Q: The target is a RING-type domain-containing protein from Branchiostoma: MREDIYKDLECDYLAQVEDVLEHSSPKRHQGKQLQAIMTTFERENLTCCVHLGVFEKNPRLLPCLHHLCDDCLTALMRNSITFRCPLCMKKYMVPWKGVEAFNQDPRLMSLRNKLKQAMNRNRTTLRQLLNSALLPWV

The starting binder is a nanobody, numbered sequentially along its chain: QVQLVESGGGLVRPGGSLRLSCAASGSTFSIYFMGWYRQAPGKQRELVARILRGGSTYYADSVKGRFTISRDNAKNAVYLQMNSLKPEDTAVYYCNADLLFNDDADYWGQGTQVTVSS

Folding the sequences together gives this model.
């Protein structure tokens, strides 16, 4: 279920980026449109729901499949033998290893990197074409 | 202290809609995590939807796509829009406010009855 969501999210955001790159006129507005896509992606997908900051590292994945940053997860586990997911309120025992008992999930930050690469594609592709075309003639 | 008052419950036919409201008074509303729970006769109270102070939302699988939680911090209110209602949605619905890290700041309304029946 969560895996299908990541594929759908990837397709949706990459399509938005491609649409701006192909149809943005005048070109001055392209940068603002691309930045708005990235800002929305970070707000919706890379923002910790507790402290409201963008994740600085890969977030921790709870068994309920919700994400938290290390600091908020640590704070939830302080001074109790149990804690609850802030979103679904599912209850967990505090593990002996603390936050390290929960896997870091790299998928959302990896998708952010894919979006950044897609946003730079036109510029990189043009440079590659120019370099390639000039080399055979020298 | 926070006081919560629910309204908008009632009798509706299957497929119908209702909008529940929760009016909050007292402390600063915007800092609270808000939720709707429901309890059917003979069952345990269950989380239906939750909206965190930053606007992030959660829905139980049984209501996804049919229910929408929202909040209006200027009016100190939380809403639950319930569409495509089913007999299984019949319950007393409770508004909840909490601060997550402070067990003493866990407040509940009195409940409002929702009945979905032919």
């Amino acid at each position: 279920m969560r895996e299908d969501i990541y594929k759908d999210l990837e397709c949706d955001y990459l399509a938005q980026v491609e649409d701006v790159l192909e149809h943005s006129s005048p070109k001055r507005h392209q940068g603002k449109q691309l930045q708005a896509i990235m800002t929305t992606f970070e707000r919706e997908n890379l923002t910790c729901c507790v402290h409201l900051g963008v994740f600085e590292k890969n977030p921790r994945l709870l068994p309920c499949l919700h994400h938290l940053c290390d600091d908020c997860l640590t704070a939830l586990m302080r001074n109790s033998i149990t804690f609850r997911c802030p979103l679904c309120m599912k209850k967990y025992m505090v593990p002996w290893k603390g936050v390290e008992a929960f896997n870091q999930d790299p998928r959302l930050m990896s998708l952010r990197n894919k979006l950044k690469q897609a946003m730079n594609r036109n510029r990189t592709t043009l440079r590659q074409l120019l370099n390639s075309a000039l080399l055979p003639w020298v | 202290q926070v006081q919560l008052v629910e309204s908008g419950g009632g009798l509706v036919r299957p497929g119908g809609s209702l909008r529940l409201s929760c009016a909050a008074s007292g402390s600063t509303f915007s800092i609270y995590f808000m939720g709707w729970y429901r309890q059917a006769p003979g069952k345990q109270r269950e989380l239906v939807a939750r909206i965190l102070r930053g606007g992030s939302t959660y829905y139980a699988d049984s209501v996804k796509g049919r229910f929408t939680i929202s909040r209006d911090n200027a009016k100190n209110a939380v809403y639950l829009q319930m569409n495509s209602l089913k007999p299984e949605d019949t319950a007393v619905y409770y508004c909840n406010a909490d601060l997550l890290f402070n067990d003493d700041a866990d407040y509940w309304g009195q409940g409002t009855q929702v009945t979905v029946s032919s």

Every structure and binding outcome discussed here is a computational prediction, not a measurement.

In the first trial, what do R50P and T57I do?

A: Predicted affinity falls sharply, and no reliable binding pose emerges. In the starting design, which remains the template, R50 in CDR2 hydrogen-bonds to the backbone of target P86 and lies against M89, while T57 only grazes target L87. Proline cannot donate that bond and restricts the backbone, making it the likelier culprit.

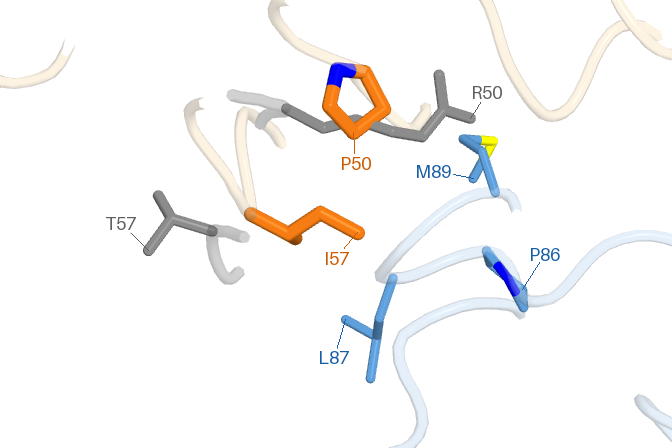
R50P and T57I near target P86, L87 and M89, with old side chains gray, new ones orange and target residues blue. Each close-up shows one of several predicted models, with close polar atoms joined by dashes; only those that persist from model to model count as bonds in the text.

Q: What about L100G and F101V, in CDR3?

A: Predicted affinity rises, and this becomes the template. L100 rested against target L76 and P86, and F101 against V50, A75 and L76. The smaller replacements merely brush the target, G100 at L76 and V101 at A75 and L76. However, binder F33 now reaches target P86, so relieved crowding may outweigh the lost contacts.

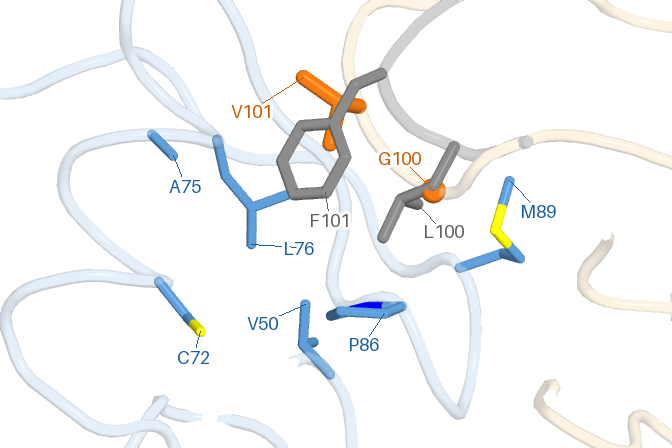
L100G and F101V beside target V50, A75, L76 and P86.

Q: How do M34F, R53Y and G100F fare?

A: The combination is computed to be strongly unfavorable and has no dependable pose. In the template, M34 in CDR1 makes no steady target contact, R53 in CDR2 skims target V50, and G100 skims L76. All the replacements are bulky aromatics, but these faint contacts cannot identify a cause.

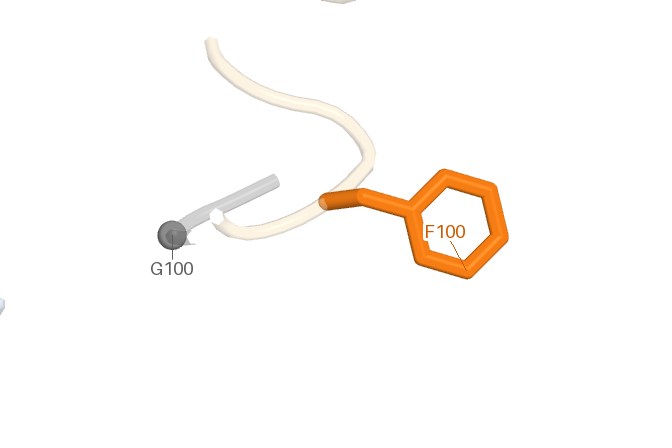
G100F laid onto the template's pose, with no target residue close enough to draw.

Q: And R53Y with G100F alone?

A: Again predicted affinity falls steeply, with the pose unresolved, so M34F is not needed for the loss. One possibility is that a ring at 100 competes with binder F33 for space beside target P86.

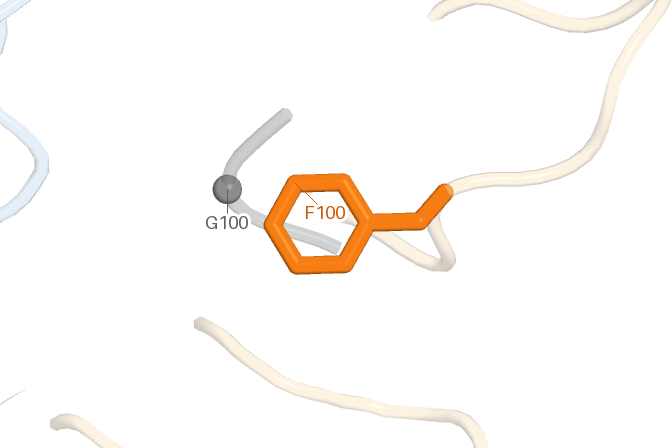
G100F in the template's pose, without any target residue in drawing range.

Q: Suppose T28P joins R53Y and G100F?

A: That too is computed to be very unfavorable. T28 in CDR1 has no lasting contact with the target, and a loop-stiffening proline there does not restore a credible pose.

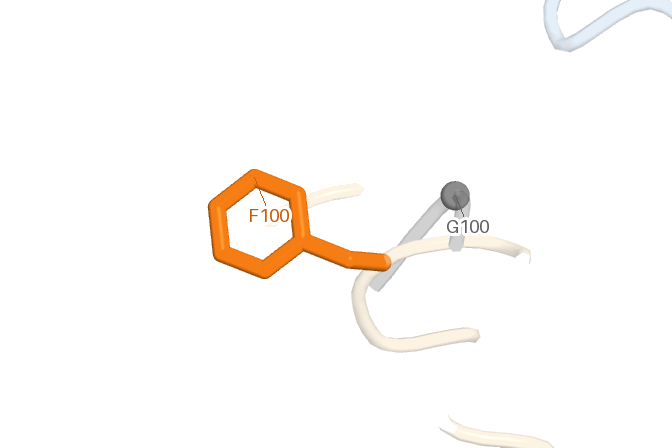
G100F placed on the template's pose, with no target residue near enough to show.

Q: What happens with R50Y, G54S and Y58G in CDR2?

A: There is a large fall in predicted affinity, and the binder cannot be placed with confidence. Y58 covered target H66, L87 and C88, which glycine has no side chain to do. The arginine that bonds to target P86 also goes, while G54 only grazed target L52. Losing either R50 or Y58 could account for the result.

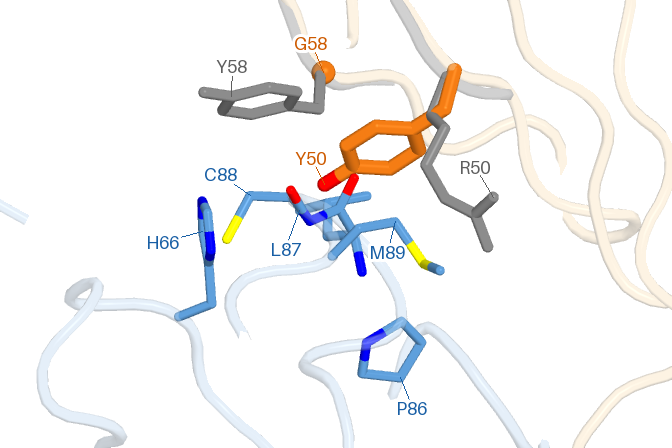
R50Y and Y58G on the template's pose, near target H66, P86, L87, C88 and M89.

Q: How about L52K, S56I and Y58V?

A: Predicted affinity falls a long way, leaving no trustworthy pose. Binder L52 nestles against target C49, P86 and L87, a largely nonpolar patch that probably suits a charged lysine poorly. Valine has less reach than Y58, and S56 had only slight contact with target C49 and L87.

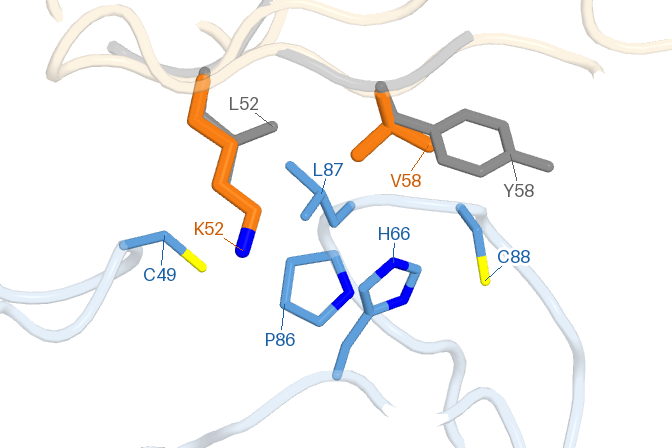
L52K and Y58V on the template's pose, beside target C49, H66, P86, L87 and C88.

Q: What comes of F33D, R50S and L52D?

A: These mutations are computed to be highly unfavorable, with no convincing pose. All the original binder residues touch target P86. Burying aspartates against its nonpolar ring would probably be costly, and serine is likely too short to make the arginine's hydrogen bond.

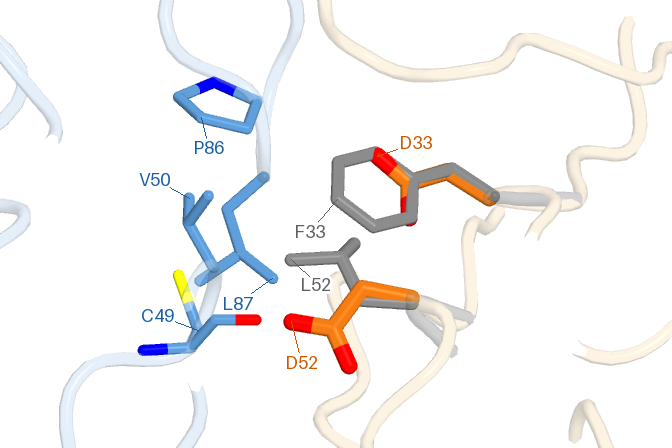
F33D and L52D on the template's pose, near target C49, V50, P86 and L87.

Q: Where do R53W, Y58M and D98E lead?

A: To a steep fall in predicted affinity and an uncertain pose. Methionine lacks the flat ring that Y58 lays over target H66, L87 and C88, which may be the problem. R53 hardly touched target V50, and D98 in CDR3 had no steady contact, but neither mutation can be excluded.

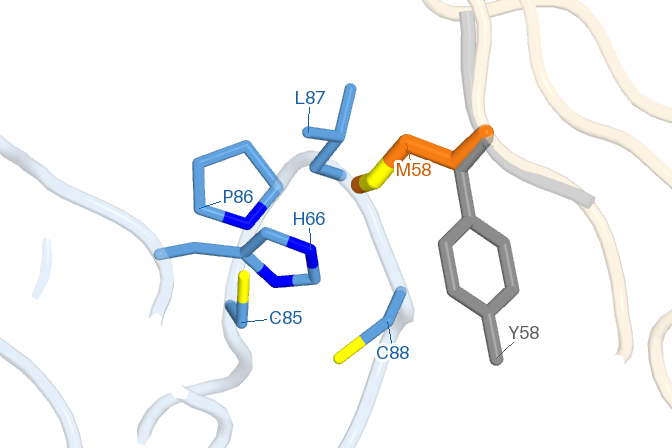
Y58M on the template's pose, next to target H66, P86, L87 and C88.

Q: What is the effect of F29S and N102T?

A: Predicted affinity falls heavily, and no pose is reliable. The contacts do not explain this: F29 in CDR1 has no steady target partner, and N102 in CDR3 only brushes target L76, R78 and S80. Phenylalanine at 29 often supports a nanobody's CDR1, so the effect could be indirect.

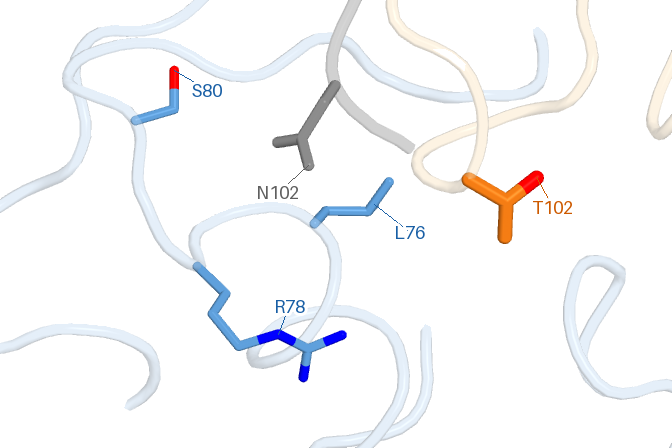
N102T on the template's pose, near target L76, R78 and S80.

Q: And R50I, L52V and G54R?

A: This trial is computed to be strongly unfavorable, again without a credible pose. Isoleucine's side chain cannot hydrogen-bond to target P86, valine shortens the reach toward target C49 and L87, and arginine adds bulk close to target L52. Any of these could contribute.

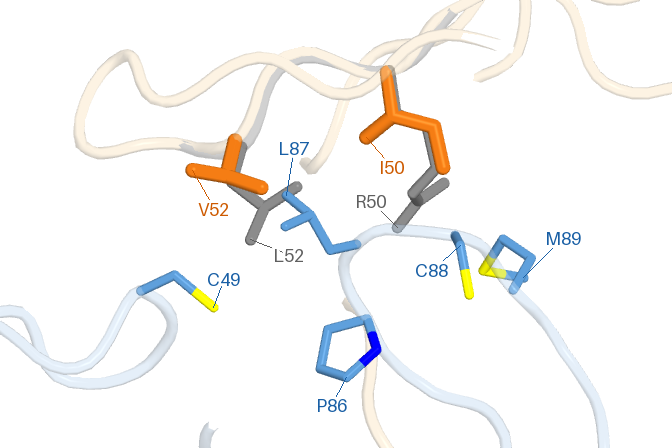
R50I and L52V on the template's pose, beside target C49, P86, L87 and M89.

Q: What do T28P, I31K and R53Y give?

A: Predicted affinity rises, and all three mutations enter the template. Where R53 only skimmed target V50, Y53 hydrogen-bonds to its backbone and lies against target V50 and L52. Tyrosine offers both a broad ring for these aliphatic side chains and a hydroxyl for bonding.

Positions 28 and 31 in CDR1 make no steady target contact before or after, so Y53 is the likeliest source of the gain, though it is not isolated. This also points toward G100F as the difficulty in the earlier combinations.

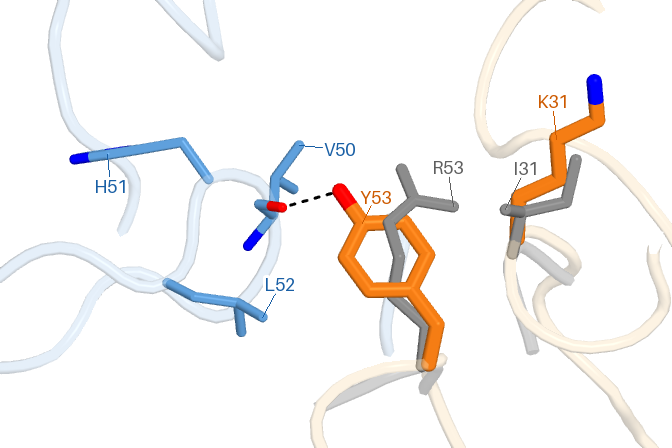
R53Y and I31K, with target V50, H51 and L52.

Q: How does the new template take Y53M and Y58W?

A: Predicted affinity falls, so both tyrosines stay. M53 still touches target L52 but loses both the packing against V50 and the bond to its backbone. W58 meets the same target residues as Y58, namely H66, L87 and C88. The loss therefore more plausibly comes from position 53.

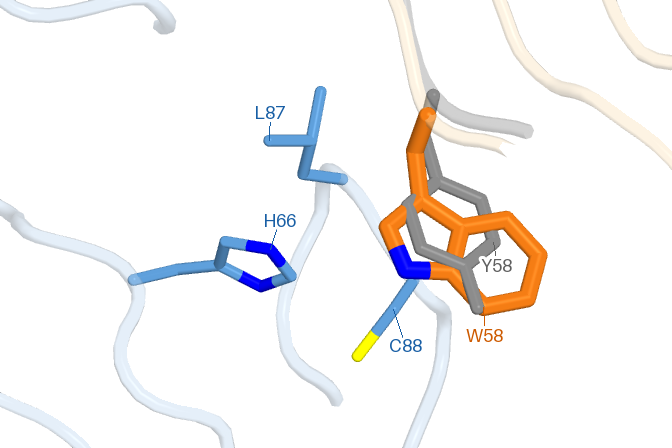
Y58W against target H66, L87 and C88.

Q: What about F33N, G100F and V101F?

A: Together they are computed to be favorable, and they are carried into the template. N33 gives up the contact F33 made with target P86. F100 takes over that surface and also reaches target V50, while F101 covers V50, A75 and L76. Large hydrophobic rings thus replace residues that had only grazed L76.

Every earlier G100F variant kept F33, so shrinking residue 33 may make room for the ring, although those variants also differed elsewhere.

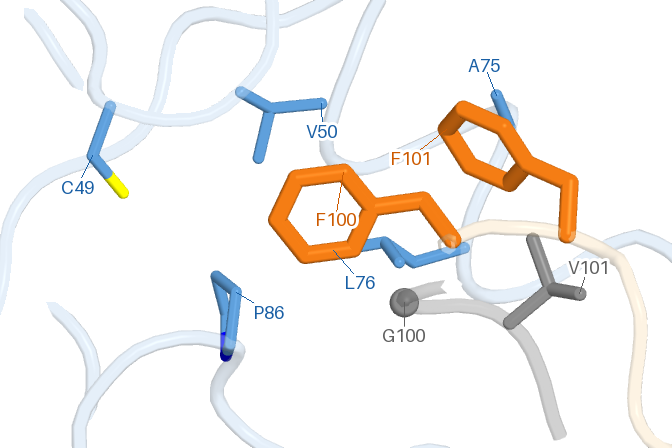
G100F and V101F beside target C49, V50, A75, L76 and P86.

Q: What follows from F29I, M34F and D103P?

A: Predicted affinity is essentially unchanged, and the template is kept. Neither the CDR1 positions 29 and 34 nor CDR3 position 103 steadily contacts the target, before or after. Isoleucine may preserve a hydrophobic support at 29 that serine could not.

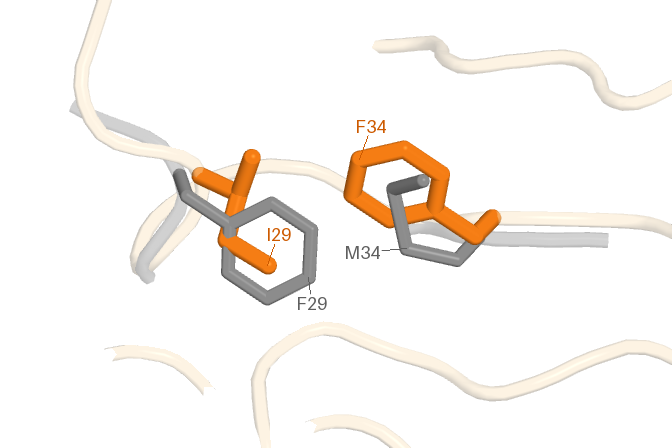
F29I and M34F, with no target residue close enough to draw.

Q: Which design is best overall?

A: The template that gained F33N, G100F and V101F, which has a confidently modelled interface and far higher predicted affinity than the start. It carries T28P, I31K, F33N, R53Y and L100F, with F101 restored: QVQLVESGGGLVRPGGSLRLSCAASGSPFSKYNMGWYRQAPGKQRELVARILYGGSTYYADSVKGRFTISRDNAKNAVYLQMNSLKPEDTAVYYCNADLFFNDDADYWGQGTQVTVSS

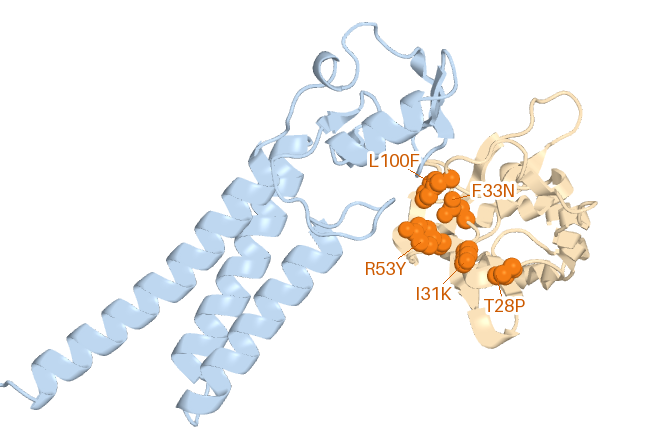
The final complex, with the target pale blue, the binder pale orange and side chains differing from the start as orange spheres.

Q: What does this target want from a binder?

A: The predictions favor hydrophobic coverage of its loops at C49–L52 and P86–C88, secured by hydrogen bonds to the target's backbone. In CDR2, that means arginine at 50 bonding to target P86, tyrosine at 53 bonding to target V50, leucine at 52 against target C49, P86 and L87, and tyrosine at 58 over target H66, L87 and C88. Framework L47 adds contact with target C88 and M89. In CDR3, they favor phenylalanines at 100 and 101, covering target V50, P86 and the helical A75 and L76, alongside a smaller residue at 33.

They argue against replacing R50, putting a charge at 52, giving up the ring at 53 or 58, and pairing F100 with F33. Since these mutations all came in combinations, each warning remains an inference.